# Side-chain replacements in a minibinder for a Fluviicola sorting-domain protein

The target is a T9SS type A sorting domain-containing protein from Fluviicola sp., possibly a single domain of it.

Target sequence: LTIVTTPVAGITSLDAITLQATGTGTYQWINCSGQVIAGETNASFTATSNGSYAVIVTNGSCSDTSNCVVIDQVGLDENKTSFEVTLTPNPTQDYVTVTFTGTNEASIVIYDAKGKIVMTVDHAQTGEVLSVEAFERGVYLVNILTTSGNHTQRLVKQ

Starting binder: DPYEFDFFEFFKNQLEEAKDEEGSPLEKLMNFFGKHFGGSKRVVKLFELLKGEDISDEQFADVMKQLIKELLGDEEPTEEQIKRIRELLKSQ

Computed backbone of the complex, before any changes:
Amino acid sequence: LTIVTTPVAGITSLDAITLQATGTGTYQWINCSGQVIAGETNASFTATSNGSYAVIVTNGSCSDTSNCVVIDQVGLDENKTSFEVTLTPNPTQDYVTVTFTGTNEASIVIYDAKGKIVMTVDHAQTGEVLSVEAFERGVYLVNILTTSGNHTQRLVKQ
Amino acid sequence: DPYEFDFFEFFKNQLEEAKDEEGSPLEKLMNFFGKHFGGSKRVVKLFELLKGEDISDEQFADVMKQLIKELLGDEEPTEEQIKRIRELLKSQ
């Protein structure tokens, strides 16, 4: 015999326009006038317009509706929107050039496929050329950390 | 396979490297990613969601996919990798 309890619906903000539902069950996002937002049944919801939002969590025949959360930053432009990282060549055999925009320097850390650090470069400038000649063939993750956040790219060593 | 990324092995290795540190497996991962990948508010909140005692397998998978995408790029873990990661986080 399984006892089904009433879900406890909640919302956590993941960023300025993205909400995450909490509670055990299935989800349906609504605006706080009570209107269902069609197709928004995932645990995360990204708003396309400013408004007040809630989520209905259903577990069996029981449901709970979260408190409302206001989103008011849809459409705000953040200055980092053109930050890009490029690894060239990729795949590579011996050298890779790391280029990035939007900042003057970054920390670069390269991980192998099992998460071991195989290279660290502090205070790298865009266009830094890294020797990967000694790396075993395989896939690597290149993490580029700046004051604006991290950026991770796959590198294939042939 | 050197050309296939194994997210389970990635997390397992980080926990092995932190075996002498205090804290739960999840807290050790939070510390690692905060130190080495930067701690955005989104990443912190995703980790907090994984702490839930009542999180279902489906909820765990959804949160873990978002977390991996945020931290490690657009690669998606397989369902088997996600299951093994959940077992890893429970067992120590």

Every structure and binding outcome here is a computer prediction, not a measurement.

Round 1. p.Pro2Thr + p.Arg42Asp + p.Leu71Tyr is predicted to destabilize the complex. In the starting binder, Pro2 and Leu71 hydrogen-bond through their backbones to target Val139 and Thr152, while Arg42 forms a salt bridge with target Asp15. An aspartate there could turn attraction into repulsion, but the variant cannot be placed reliably and no single cause can be identified. The starting binder remains the working design.

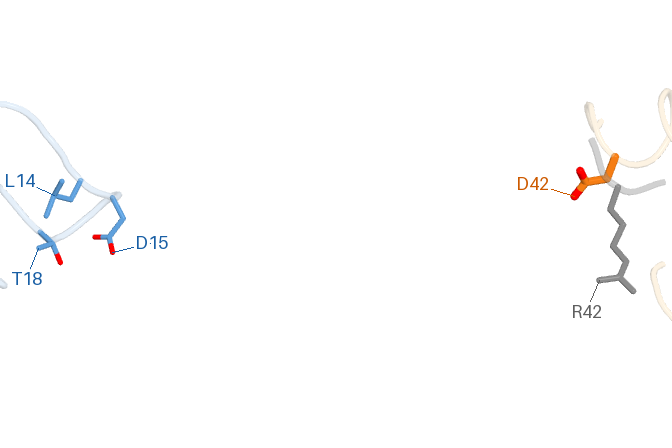
Binder p.Arg42Asp with target Leu14, Asp15 and Thr18, showing the old side chain in gray, the new one in orange and target residues in blue. Dashes in these pictures mark polar contacts in a single prediction; the discussion ignores those that don't recur across predictions.

Round 2. p.Glu4Tyr leaves predicted stability about the same and is not kept. Both side chains only graze target Ala113 and Val139, so the ring apparently finds little to bury against. Elsewhere, binder Asn13 and Phe37 gain contacts while binder Tyr3 loses its hold on target Arg137 and Lys157.

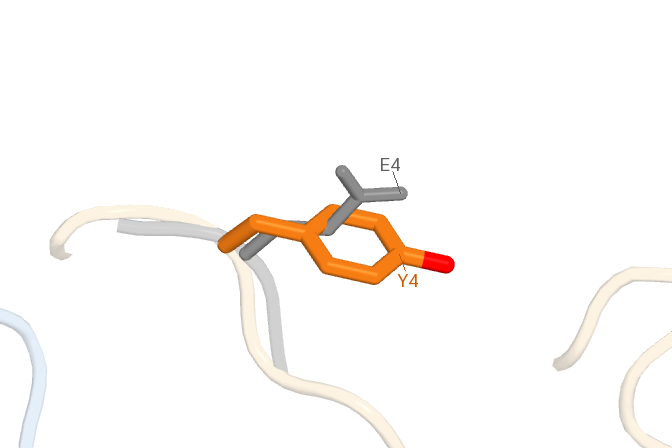
Binder p.Glu4Tyr, with no target residue close enough to draw.

Round 3. p.Gly34Ser + p.Gly39Ile + p.Gln66Glu makes little predicted difference and is set aside. Binder positions 34 and 39 have no lasting target contact before or after. Binder Gln66, in helix 4, hydrogen-bonds to target Gln20, and glutamate does not. The binder shifts and also loses contacts with target Leu14, Asp15 and Arg137, suggesting that these are dispensable.

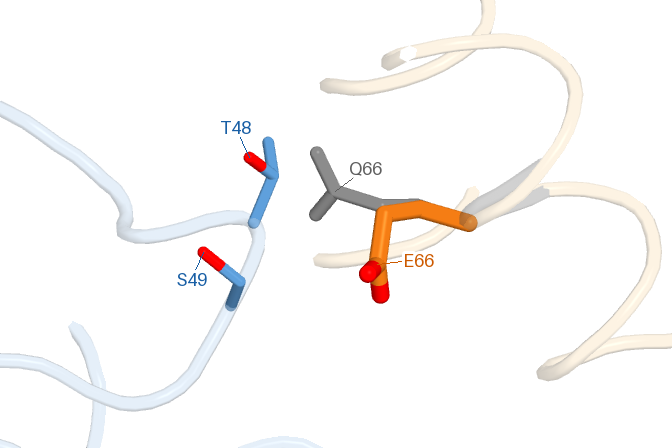
Binder p.Gln66Glu with target Thr48 and Ser49, the earlier binder overlaid on the variant's pose.

Round 4. With p.Arg42Lys, the complex is predicted to be about as stable as before. Lysine keeps the positive charge in helix 3 but not the salt bridge to target Asp15, and the repositioned binder also lets go of target Leu14 and Gln20. That patch seems to contribute little. The working design stands.

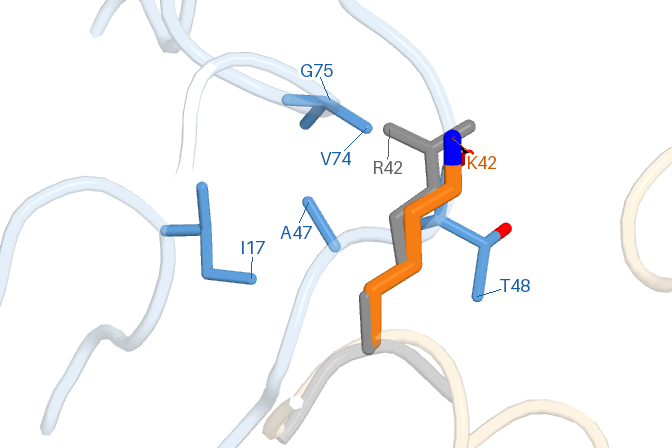
Binder p.Arg42Lys with target Ile17, Thr48 and Val74, the earlier binder overlaid on the variant's pose.

Round 5. p.Asn13Gln + p.Lys45Gln + p.Asp62Glu is predicted neither to stabilize nor to destabilize the complex, and is dropped. Binder Asn13 skims target Lys114 and Gly115, whereas the longer glutamine rests on Gly115. The other replacements give up binder Lys45's contacts with target Ser13 and Leu14 and binder Asp62's with target Ala43. Again the target's N-terminal region looks expendable.

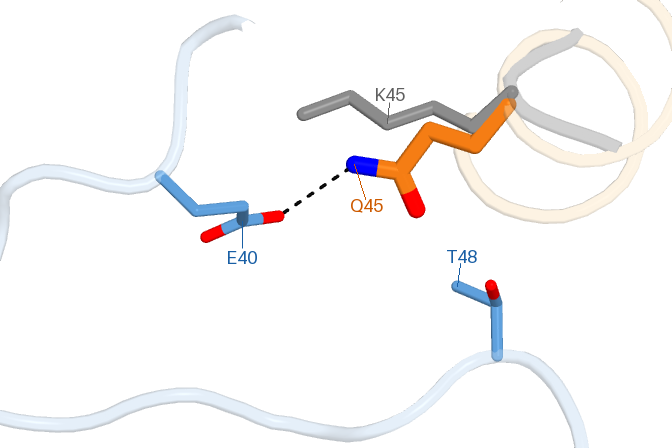
Binder p.Lys45Gln with target Glu40 and Thr48, the earlier binder overlaid on the variant's pose.

Round 6. p.Tyr3Glu + p.Gln66Asp is predicted to destabilize the complex and is discarded. Binder Tyr3, in the N-terminal loop, lies against target Arg137, Gly138 and Val156 and hydrogen-bonds to the backbone of target Lys157. No dependable binding mode emerges for the variant. Since binder Gln66's bond to target Gln20 proved expendable earlier, losing the broad aromatic surface is the likelier cause.

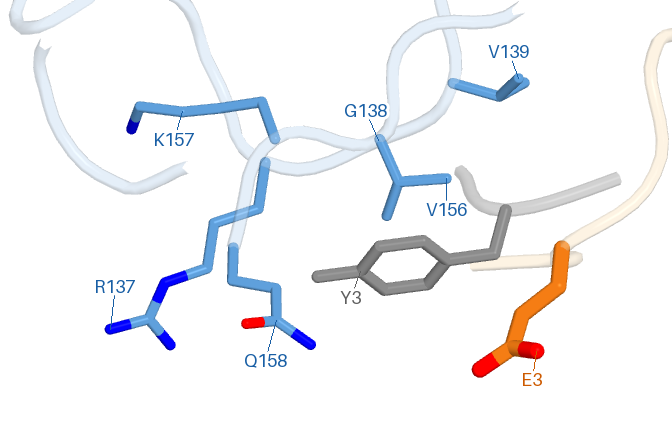
Binder p.Tyr3Glu with target Arg137, Gly138, Val156 and Lys157, the variant overlaid on the earlier pose.

Round 7. For p.Pro2Glu + p.Arg42Lys + p.Gln66Glu, the prediction is a destabilized complex, so none is kept. The variant's placement is uncertain. The last two replacements were tolerated in rounds 4 and 3, which casts suspicion on the first. Glutamate could still make binder Pro2's backbone bond to target Val139, but proline's ring may hold the chain in the shape that bond needs.

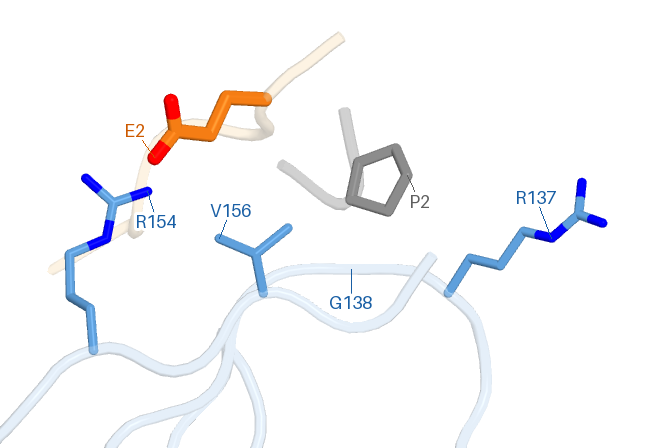
Binder p.Pro2Glu with target Arg137, Gly138, Arg154 and Val156, the variant overlaid on the earlier pose.

Round 8. p.Tyr3Arg + p.Lys45Glu is predicted to destabilize the complex and goes no further. The variant has no trustworthy docked position. Binder Lys45's contacts with target Ser13 and Leu14 were lost harmlessly in round 5, although reversing its charge could matter. With both charges now faring badly at binder position 3, the flat tyrosine ring probably suits the surface around target Gly138 and Val156 better.

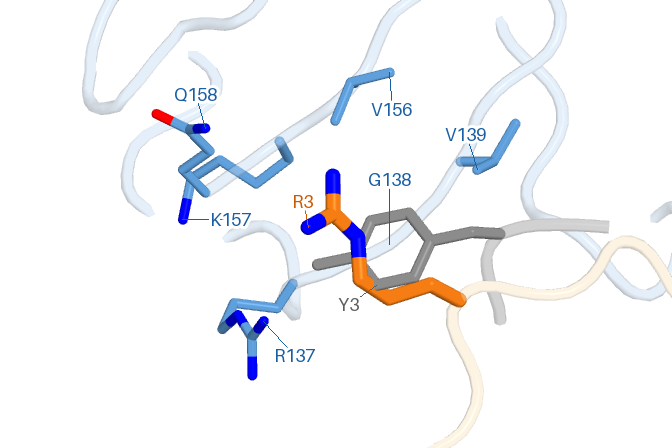
Binder p.Tyr3Arg with target Arg137, Gly138, Val156 and Lys157.

Round 9. p.Phe5His is predicted to destabilize the complex and is rejected. Binder Phe5 nestles against target Ala113, Val139 and Leu141, all nonpolar. With histidine, the binder finds no convincing fit. A smaller, polar ring plausibly covers this patch less well and costs more to remove from water.

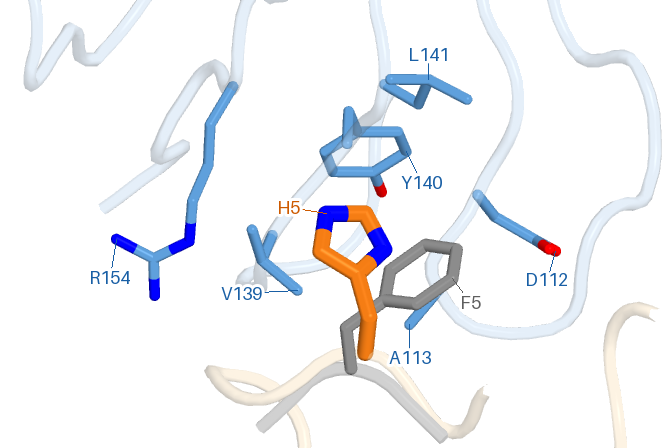
Binder p.Phe5His with target Ala113, Val139 and Leu141.

Round 10. p.Phe7Tyr is predicted to stabilize the complex and joins the working design. Binder Phe7, in helix 1, has no consistent target contact, but tyrosine hydrogen-bonds to target Arg154. The added hydroxyl likely supplies a polar partner while the ring stays as it was. Binder Phe37 also gains packing against target Asn150.

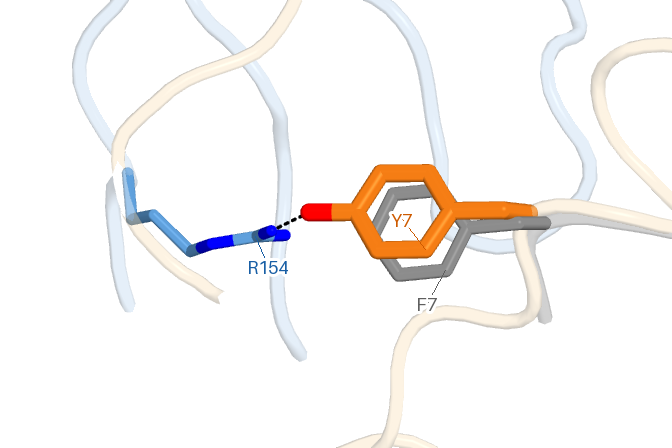
Binder p.Phe7Tyr with target Arg154.

Round 11. p.Glu17Tyr + p.Phe37Asn + p.Lys45Tyr is predicted to destabilize the complex and is not adopted. Binder Tyr17 gains packing and a backbone bond with target Ile117, while position 45 goes from marginal contact to none. Binder Phe37, in helix 2, covers target Tyr111, Asn143 and Asn150, but asparagine offers only a hydrogen bond to Asn150. The binder moves, and its Phe32 and His36 lose contacts too, so loosening of helix 2 may outweigh the gain.

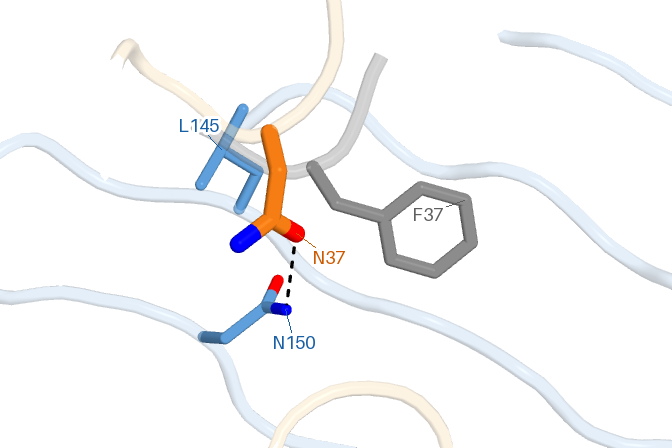
Binder p.Phe37Asn with target Leu145 and Asn150, the earlier binder overlaid on the variant's pose.

Round 12. p.Lys51Glu has no appreciable effect on predicted stability and is left out. Neither side chain, in helix 3, engages the target steadily, which may explain why the charge reversal is tolerated. The pose moves, and binder Tyr3 and Phe32 lose contacts with target Lys157 and Tyr111, respectively.

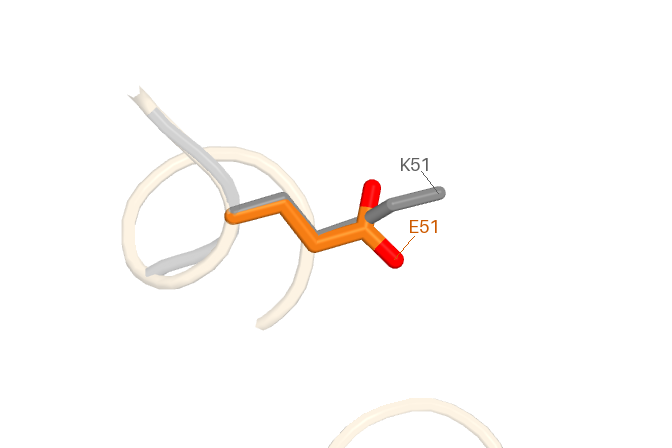
Binder p.Lys51Glu, with no target residue near enough to show.

Round 13. p.Leu72Tyr is predicted to destabilize the complex, so leucine stays. Both side chains pack against target Leu141, but the neighboring binder Leu71 loses its backbone bond to target Thr152. The bulkier ring may nudge the end of helix 4 away from that strand. New contacts from binder Tyr3, Phe5 and Phe10 evidently do not compensate.

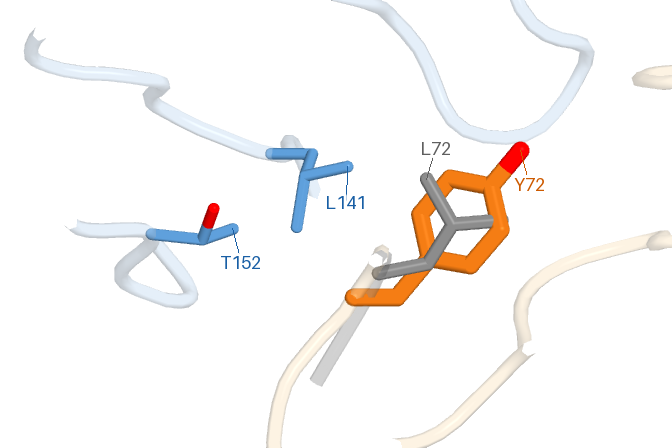
Binder p.Leu72Tyr with target Leu141 and Thr152, the earlier binder overlaid on the variant's pose.

Round 14. Predicted stability holds roughly steady with p.Glu17Asp + p.Gln59Glu, and the working design is unchanged. Binder Glu17 only brushes target Lys116, and the shorter aspartate falls out of contact. Binder Gln59 hydrogen-bonds to target Gly23 and Tyr27, and glutamate keeps neither bond. These contacts too appear to matter little.

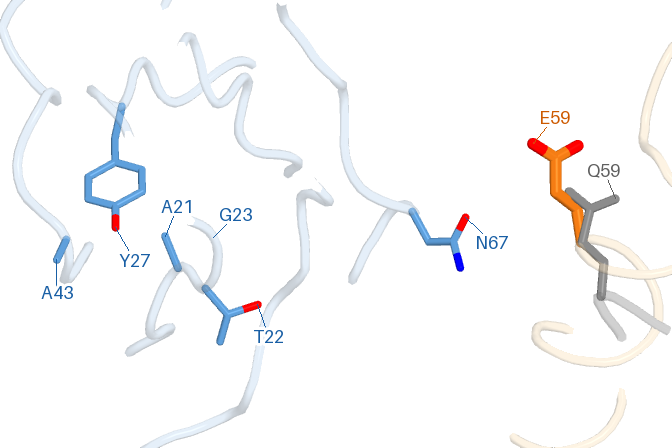
Binder p.Gln59Glu with target Gly23 and Tyr27.

Round 15. p.Gln14Arg + p.Gly34Ser + p.Gly52Lys is predicted to stabilize the complex greatly, and all three are carried forward. Binder Arg14, in helix 1, preserves glutamine's hydrogen bond to the backbone of target Gly115 and adds packing on target Tyr111, an aromatic face well suited to arginine's flat, charged tip. Binder Ser34 makes no lasting contact, and binder Lys52 just grazes target Ala38 and Gly39. As the pose adjusts, binder Phe5 gains target Asp112 and binder Phe32 slips off Tyr111. The arginine is a plausible contributor, but is never tested alone.

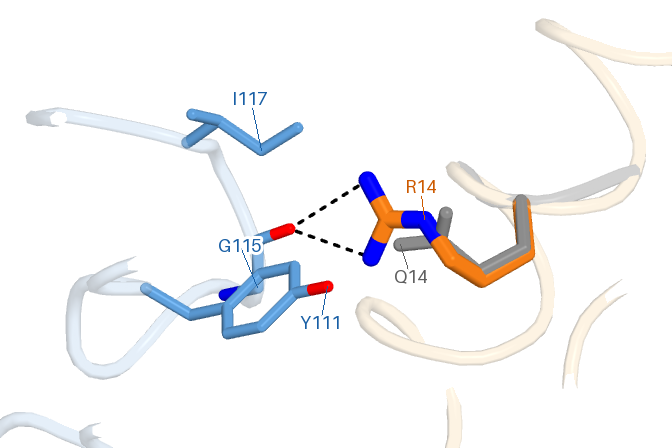
Binder p.Gln14Arg with target Tyr111, Gly115 and Ile117, the earlier binder overlaid on the variant's pose.

Round 16. p.Phe32Tyr + p.Lys51Glu is predicted to stabilize the complex, and both enter the working design. Binder Phe32, in helix 2, now scarcely reaches target Tyr111, whereas tyrosine hydrogen-bonds to it in a shifted pose. Binder position 51 still has no steady contact, and its replacement was neutral in round 12. The hydroxyl is therefore the likelier source of the gain, though the background has since changed.

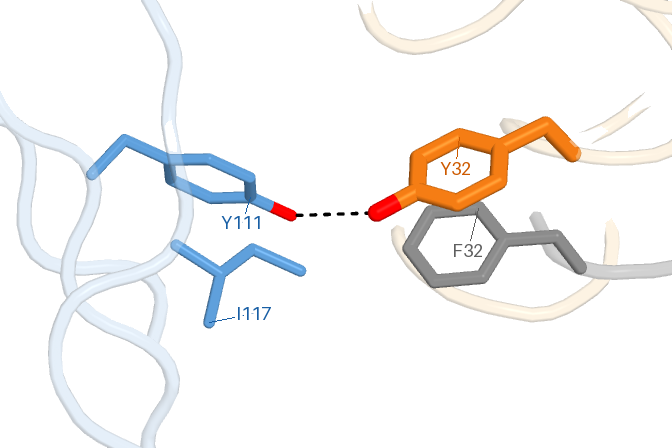
Binder p.Phe32Tyr with target Tyr111 and Ile117.

Round 17. p.Tyr32Phe + p.Gly38Asn is predicted to destabilize the complex severely, and both are discarded. Binder Phe32 packs on target Tyr111 but cannot hydrogen-bond to it, and binder Asn38 loses glycine's faint contact with target Leu145. The binder shifts, gaining a bond to target Arg137 but losing packing through its Phe5, Arg14 and Phe37. The missing hydroxyl may be only part of the cause, since glycine could give the loop flexibility it needs.

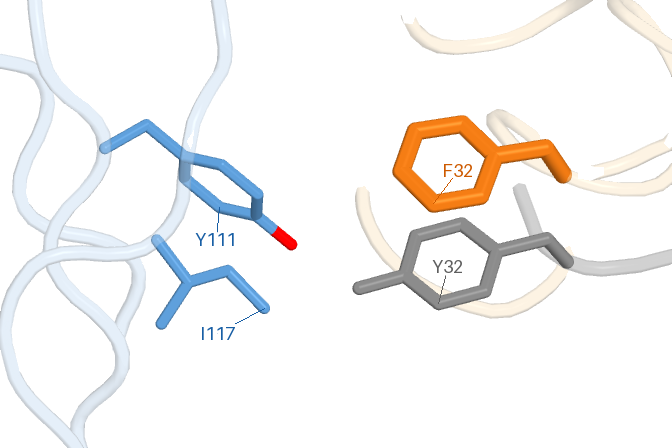
Binder p.Tyr32Phe with target Tyr111 and Ile117.

Round 18. With p.Tyr32Leu + p.Arg42Lys + p.Leu72Phe, a large destabilization is predicted, and the working design stands. Binder Leu32 loses touch with target Tyr111, as does binder Phe37, while binder Phe72 still meets target Leu141. In the altered pose, binder Lys42 packs on target Thr48 and Val74, and binder Lys41 and Lys45 form salt bridges with target Asp15 and Glu40. These additions apparently cannot offset the loss around Tyr111, although the larger ring at binder position 72 may also hurt.

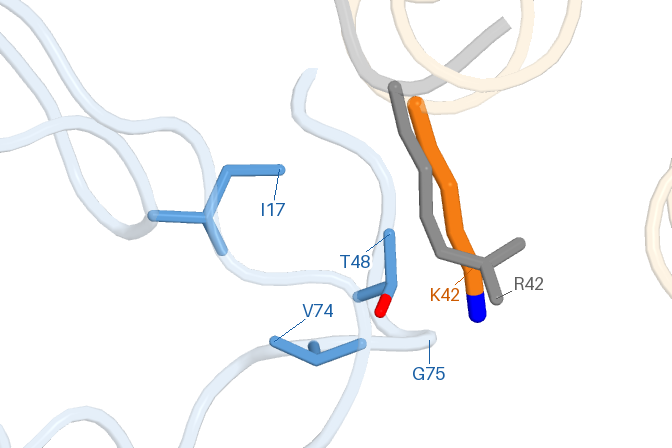
Binder p.Arg42Lys with target Ile17, Thr48 and Val74, the earlier binder overlaid on the variant's pose.

The best design overall comes from round 16 and carries p.Phe7Tyr + p.Gln14Arg + p.Phe32Tyr + p.Gly34Ser + p.Lys51Glu + p.Gly52Lys. It is predicted to form a far more stable complex than the starting binder, with a confidently modelled interface.

Final binder: DPYEFDYFEFFKNRLEEAKDEEGSPLEKLMNYFSKHFGGSKRVVKLFELLEKEDISDEQFADVMKQLIKELLGDEEPTEEQIKRIRELLKSQ

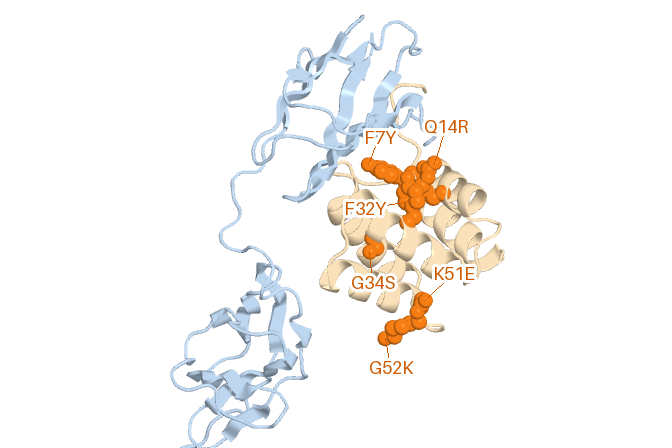
The whole final complex, with the target in pale blue, the binder in pale orange and side chains that differ from the start as orange spheres.

The predictions favor a binder that grips the target's C-terminal strands and the loop following its Tyr111. Around that tyrosine, they favor aromatic rings at binder positions 10 and 37, arginine at 14 and a hydrogen-bonding tyrosine at 32. The nonpolar patch at target Ala113 and Leu141 suits binder Phe5, with a compact Leu72 also meeting Leu141, while binder Tyr3 covers target Gly138 and Val156. Backbone bonds from binder Pro2, His36 and Leu71 to target Val139, Asn143 and Thr152 complete the grip, along with a salt bridge from binder Glu75 to target Arg154. Tyrosine is also favored at binder position 7, though its bond to Arg154 is not among the final contacts.

The predictions disfavor histidine at binder position 5 and tyrosine at 72. On the weaker evidence of combined replacements, they also argue against losing binder Pro2 or Gly38, placing a charge at position 3, shrinking Phe37 or removing the hydroxyl of Tyr32. Contacts from binder helices 3 and 4 to the target's N-terminal region come and go with little predicted effect, and do not appear worth gaining at the expense of the site around target Tyr111.